Biochemist: The target is a SnoaL-like domain-containing protein from Burkholderia pseudomallei: MSNNMQTVRESYEAFHRRDLPGVLAALAPDVRWTHPDGMSPYGLGGTKHGHDEVIAFIRHVPTHIAEMRLAPDEFIESGERIVVLGTRRVTAVNGRSATLKFVHVWRFENGRAVTFEDHFDTAEMIRLITA

The starting binder is: SAFEEMLELIEQLKEAQASGDTEKVEEVLDEMEKVIDDYAKNASEEEVEAFMAKLKEALSDEDGDANWTLAAIIYLALSRIQSRDQ

Predicted structure:
């Protein structure tokens, strides 16, 4: 297992433990951390720059999402990129739950992610959090 | 105390989420930030981290993601303290 792949796997384990410093340790200080623009009306979209903006995004999540559990399934490494395919169980503040697919795209420099992208069907997510 | 205030706010957060009141959720999150910022004015980084650890011990597994939210609020407060000292 490459060092970058180990870092990615450890980041998901930290997420499971709700270990925020462990999640941030995978990210470069100047990381570009991106969610689809379609989520921007809910404060959950766009590109965040650096750890403080990532943390501010996470602080905002409970406005719409009460619980999220990630289940990464497939890890694909190519050069400095790691693509992770999986599902997540999302419980919205309105009490509704669904299992939704995600794709995470990580790009590494010097052992830390300099970009991270969360790709998913925003129509499904928006229906879940706004119903 | 700040500890007791935070425990009450965590309960208010859960109640606001259960009612679907997103505006109230934001208000409670803002108040949690104020309590932590006030506490941190005269506390060391180690004392703030110990305060967080004590709050997390007081939360049960049934409180689920409250620990995640609490961590975000506390680490934003620590970052604000550190940036003032740079």
């Amino acid at each position: 297992m490459s060092n970058n792949m180990q870092t990615v796997r450890e980041s998901y384990e930290a997420f499971h433990r709700r270990d925020l410093p462990g999640v941030l340790a995978a990210l470069a200080p100047d990381v570009r951390w991106t969610h689809p623009d379609g989520m921007s009306p809910y404060g959950l979209g766009g590109t965040k720059h650096g750890h403080d903006e990532v943390i501010a995004f996470i602080r905002h999540v409970p406005t719409h999402i009460a619980e999220m559990r990630l289940a990464p399934d497939e890890f694909i490494e190519s050069g400095e990129r790691i693509v992770v395919l999986g599902t997540r169980r999302v419980t919205a503040v309105n009490g509704r739950s669904a299992t939704l697919k995600f794709v995470h795209v990580w790009r590494f420099e010097n052992g830390r992610a300099v970009t991270f992208e969360d790709h998913f069907d925003t129509a499904e997510m928006i229906r879940l959090i706004t119903a | 105390s700040a500890f007791e205030e935070m425990l009450e706010l965590i309960e208010q957060l859960k109640e606001a989420q259960a009612s679907g009141d997103t505006e109230k959720v934001e208000e409670v999150l803002d108040e949690m930030e104020k309590v932590i910022d006030d506490y941190a004015k005269n506390a060391s980084e180690e004392e703030v981290e110990a305060f967080m650890a004590k709050l997390k011990e007081a939360l049960s597994d049934e409180d689920g993601d409250a620990n995640w939210t609490l961590a975000a609020i506390i680490y934003l407060a620590l970052s604000r303290i550190q940036s003032r000292d740079q």

Structural biologist: All structures and binding changes here are computed by a model, not measured.

Biochemist: What does V25I/E33K do?

Structural biologist: It makes a much poorer predicted binder. In the binder's second helix, V25 rests against target T63 and E33 pairs with target R59. The variant cannot be placed reliably; lysine may repel the arginine, or isoleucine may crowd T63.

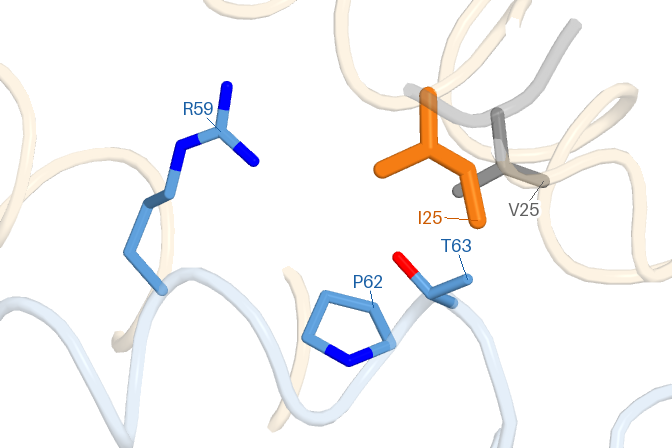
V25I overlaid on the earlier pose, with the old side chain gray, the new one orange and target R59, P62 and T63 blue. Each close-up shows one of several predicted models, with close polar atoms joined by dashes; the text goes by what most predictions agree on, which may be fewer bonds.

Biochemist: And V25Q/D65Q?

Structural biologist: Binding is far less likely, by the model, and no dependable pose emerges. Position 25 turns polar, while fourth-helix D65 gives up the charge that pairs with target R18. Either could matter.

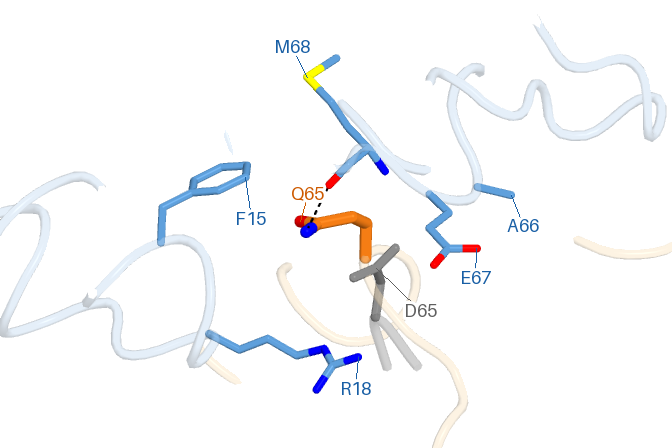
D65Q with target F15, R18 and E67.

Biochemist: What about A71T?

Structural biologist: It is predicted to be very helpful and joins the baseline. Both side chains touch target L20 from the fourth helix, and the larger threonine may fit more snugly. Binder D65 also stops touching the like-charged target E67, though the contacts hardly explain so large a gain.

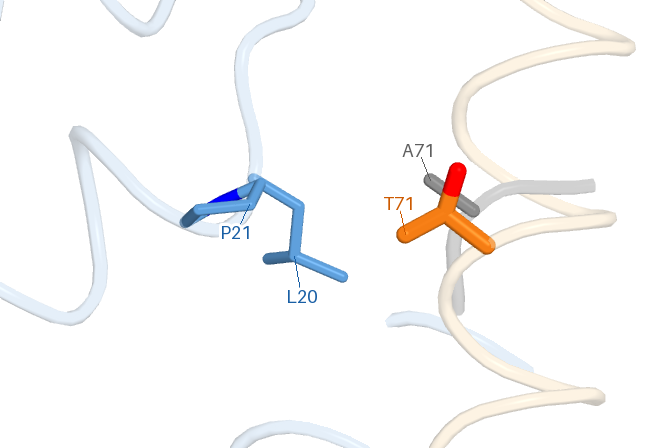
A71T with target L20 and P21.

Biochemist: How does E26Y/A72K fare?

Structural biologist: It is a far poorer predicted binder, with no trustworthy pose. Tyrosine cannot keep E26's salt bridge to target R59, and lysine puts a long, positive side chain where A72 nestles against that arginine.

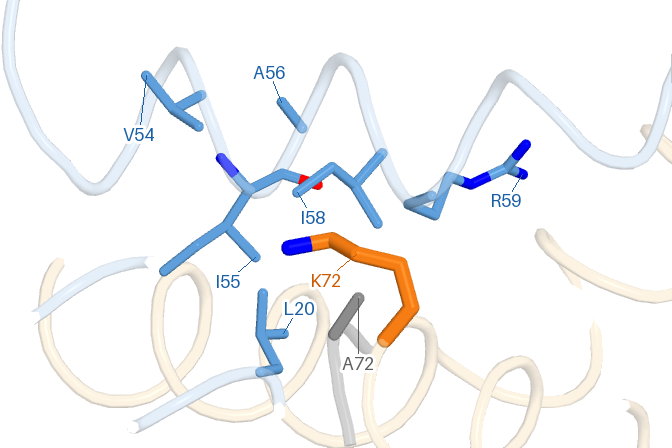
A72K overlaid on the earlier pose, with target I55, I58 and R59.

Biochemist: And V25E alone?

Structural biologist: The model finds it much less likely to bind and cannot settle on a pose. Valine's contact with target T63 probably needs a compact, nonpolar group, which glutamate is not.

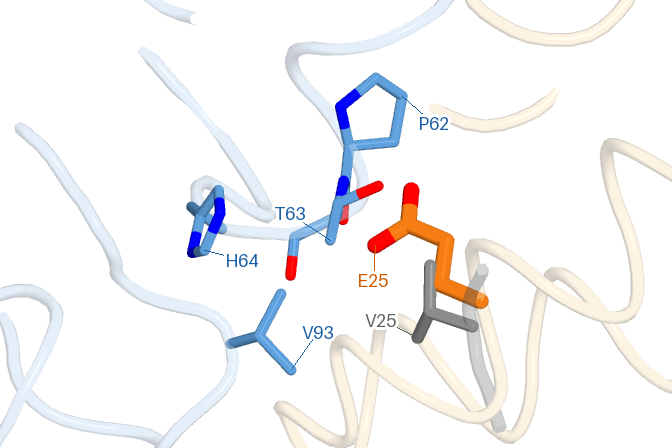
V25E overlaid on the earlier pose, with target P62, T63 and H64.

Biochemist: What happens with G20E/T22Y?

Structural biologist: The pair is predicted to be very harmful. The binder's loop G20 grazes target V93 and N94, and T22 sits against V93. There may be no room for larger residues, but the pose is too uncertain to tell.

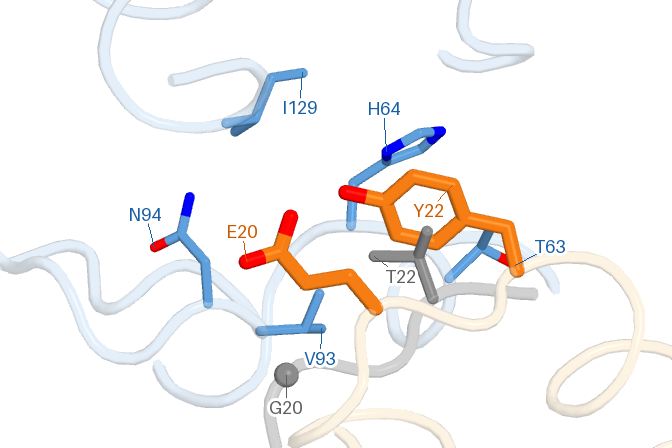
G20E/T22Y with target T63, V93 and N94.

Biochemist: And E33M/S79A?

Structural biologist: It is predicted to be harmless, without real gain, so the baseline stays. The binder loses E33's salt bridge to target R59 and S79's hydrogen bond to target D52, leaving only glancing contacts. Neither bond seems essential.

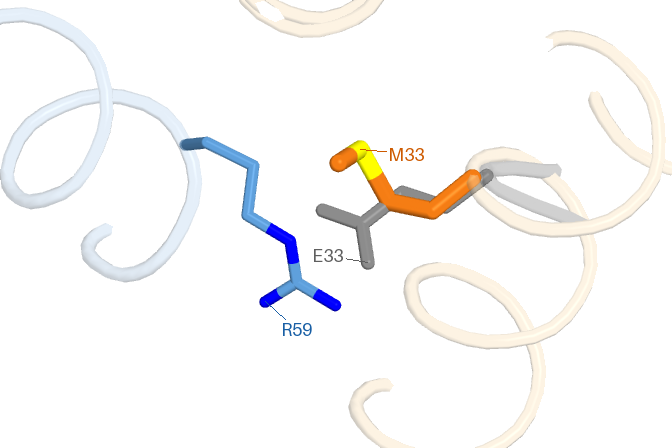
E33M with target R59.

Biochemist: What does Q17E do?

Structural biologist: It gives a poorer predicted binder. From the first helix, Q17 hydrogen-bonds to the backbone of target P62; glutamate only brushes P62 and V93, probably because it cannot donate that bond. Binder V25 also leaves target T63, while binder E26 and L29 gain contact with T63 and P62, respectively.

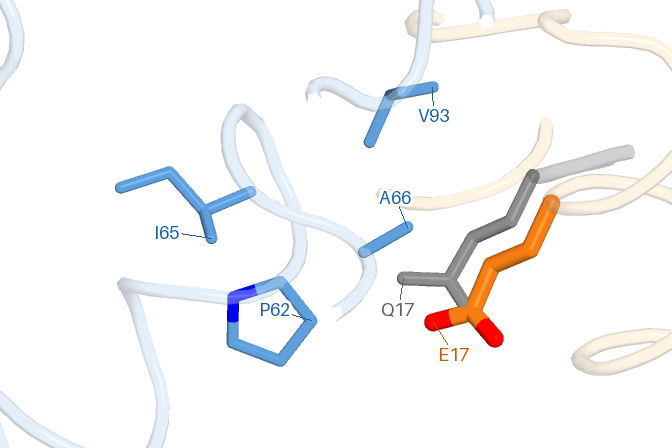
Q17E with target P62 and V93.

Biochemist: Then E33W/L76Y?

Structural biologist: Binding becomes far less likely, by the model, with no credible pose. Fourth-helix L76 lies against target I55, A56 and R59, and E33 also meets R59. Either aromatic ring could overcrowd that target helix.

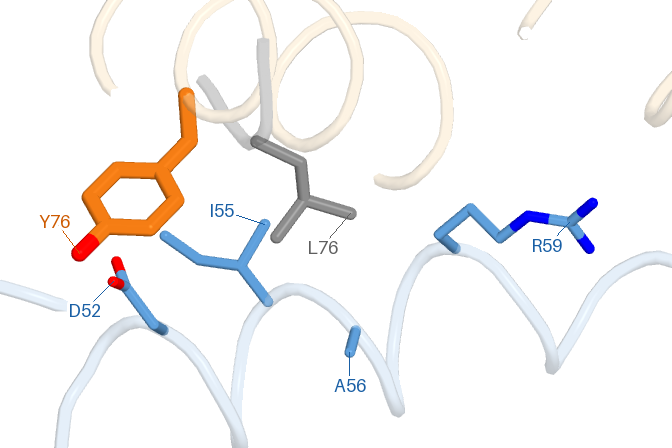
L76Y overlaid on the earlier pose, with target I55, A56 and R59.

Biochemist: What about E26K/W68F?

Structural biologist: That is a better predicted binder and becomes the baseline. In the fourth helix, F68 keeps tryptophan's contacts with target F15, R18, L20 and I58, but not D19 or V23. K26 leans on target T63, giving up glutamate's hydrogen bond there and its salt bridge to R59. The smaller ring may seat better, but this step cannot separate the edits.

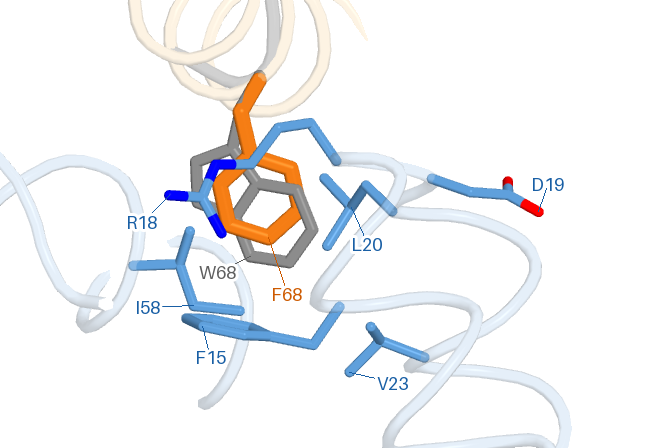
W68F with target F15, R18, L20 and I58.

Biochemist: And F68Q/S79T?

Structural biologist: It is predicted to be highly harmful, and the pose becomes unreliable. Glutamine replaces the ring in a largely hydrophobic patch, my main suspect, although threonine could also disturb the bond to target D52.

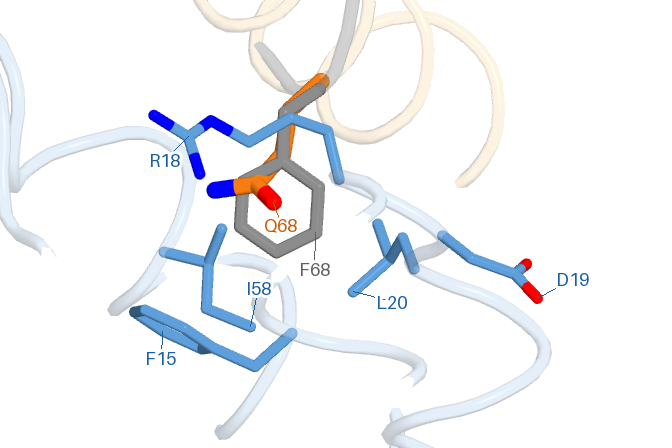
F68Q with target F15, L20 and I58.

Biochemist: How about L29M/L76M?

Structural biologist: The result is a much poorer predicted binder. The methionines keep the leucines' target partners: R59 and P62 for position 29, and I55, A56 and R59 for 76. Binder E33 stops resting against R59, but the contacts leave the size of the drop unexplained.

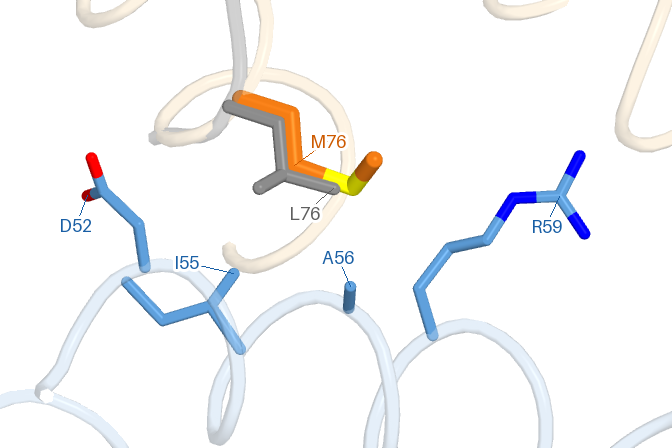
L76M with target I55, A56 and R59.

Biochemist: What does G64D/A72I do?

Structural biologist: It is far less likely to bind, by the model. Binder D64 gains a salt bridge to target R69, and I72 meets target L20, I58 and P62 instead of R59. Binder Y75 gains target L20, but F68 loses it, and L29 and E33 no longer lie against R59. The new contacts seem to displace better ones.

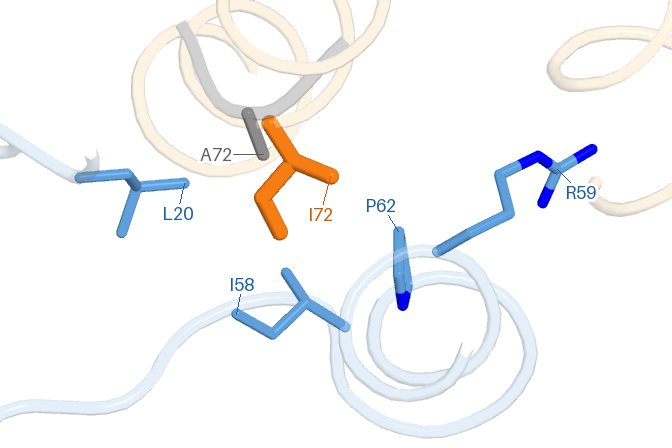
A72I with target L20, I58, R59 and P62, the old binder overlaid on the new pose.

Biochemist: And E33Q/I36A?

Structural biologist: The pair is predicted to be helpful and enters the baseline. Q33 only skims target R59, without the salt bridge, and position 36 has no lasting target contact either way. Binder L29 trades its nonpolar contact with R59 for a backbone hydrogen bond, and binder I73 now meets R59. The arginine may settle better, though neither edit can be credited alone.

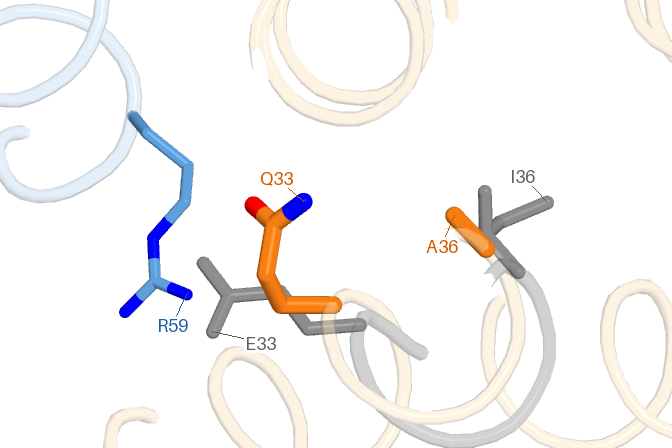
E33Q/I36A with target R59.

Biochemist: What about Q17T/L76P?

Structural biologist: It yields a far poorer predicted binder. T17 touches target A66 instead of bonding to P62, and P76 keeps target I55 but loses A56. Proline probably distorts the fourth helix, where I73 loses target R59 and S79 its bond to D52, despite minor contact gains elsewhere.

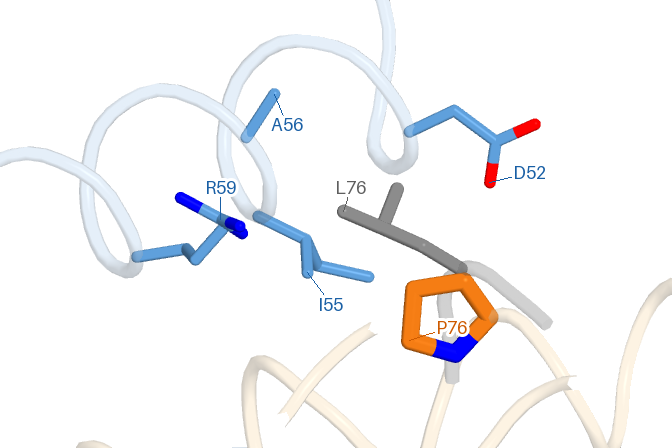
L76P with target D52, I55, A56 and R59.

Biochemist: And G20L?

Structural biologist: It is predicted to be very harmful. Leucine reaches target N94 and binder K26 gains contact with target T63, but binder T22 loses target V93. The loop may need glycine's small size or backbone freedom.

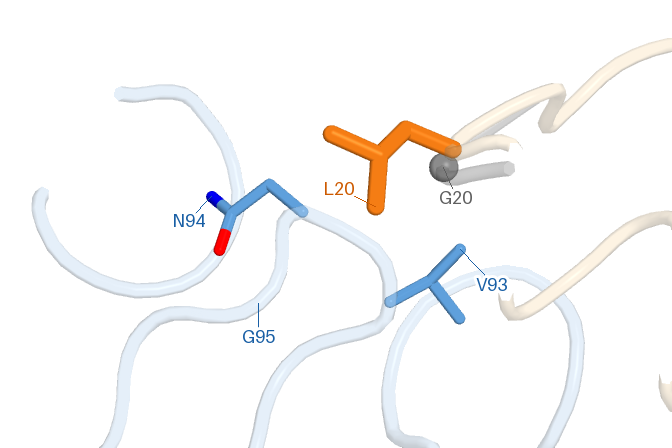
G20L with target V93 and N94.

Biochemist: Which design comes out best overall?

Structural biologist: The one carrying E26K/E33Q/I36A/W68F/A71T, a far better predicted binder than the start, with a confidently modelled interface: SAFEEMLELIEQLKEAQASGDTEKVKEVLDEMQKVADDYAKNASEEEVEAFMAKLKEALSDEDGDANFTLTAIIYLALSRIQSRDQ

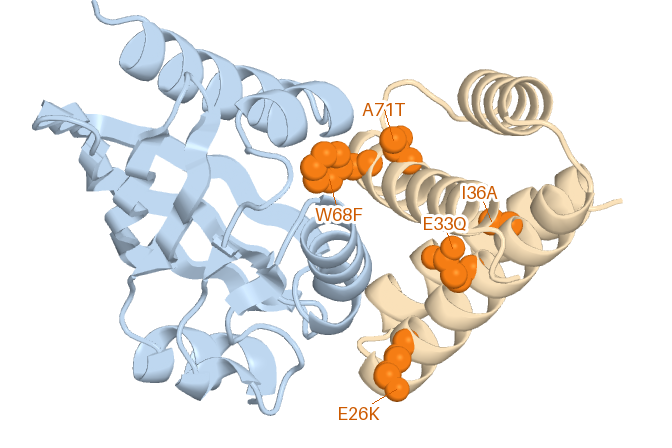
The final complex, target pale blue and binder pale orange, with side chains that differ from the start as orange spheres.

Biochemist: So what does this target want?

Structural biologist: The predictions favor close-fitting side chains along the binder's fourth helix: aromatic F68 against target F15, L20 and I58, threonine at 71 against L20, small A72 beside R59, and L76 against I55 and A56. Binder T69, I73 and Y75 complete that face. Elsewhere they favor Q17's amide for target P62, glycine at 20, and compact T22 and V25 by target T63.

Binder D30 and D65 keep salt bridges to target R59 and R18, and L29 hydrogen-bonds to R59, but acids at 26 and 33 appear dispensable. The predictions argue against acids at 17 or 25 and leucine at 20. Less certainly, since those edits come paired, they disfavor bulk at 22 or 72, a polar residue at 68, and replacing L76.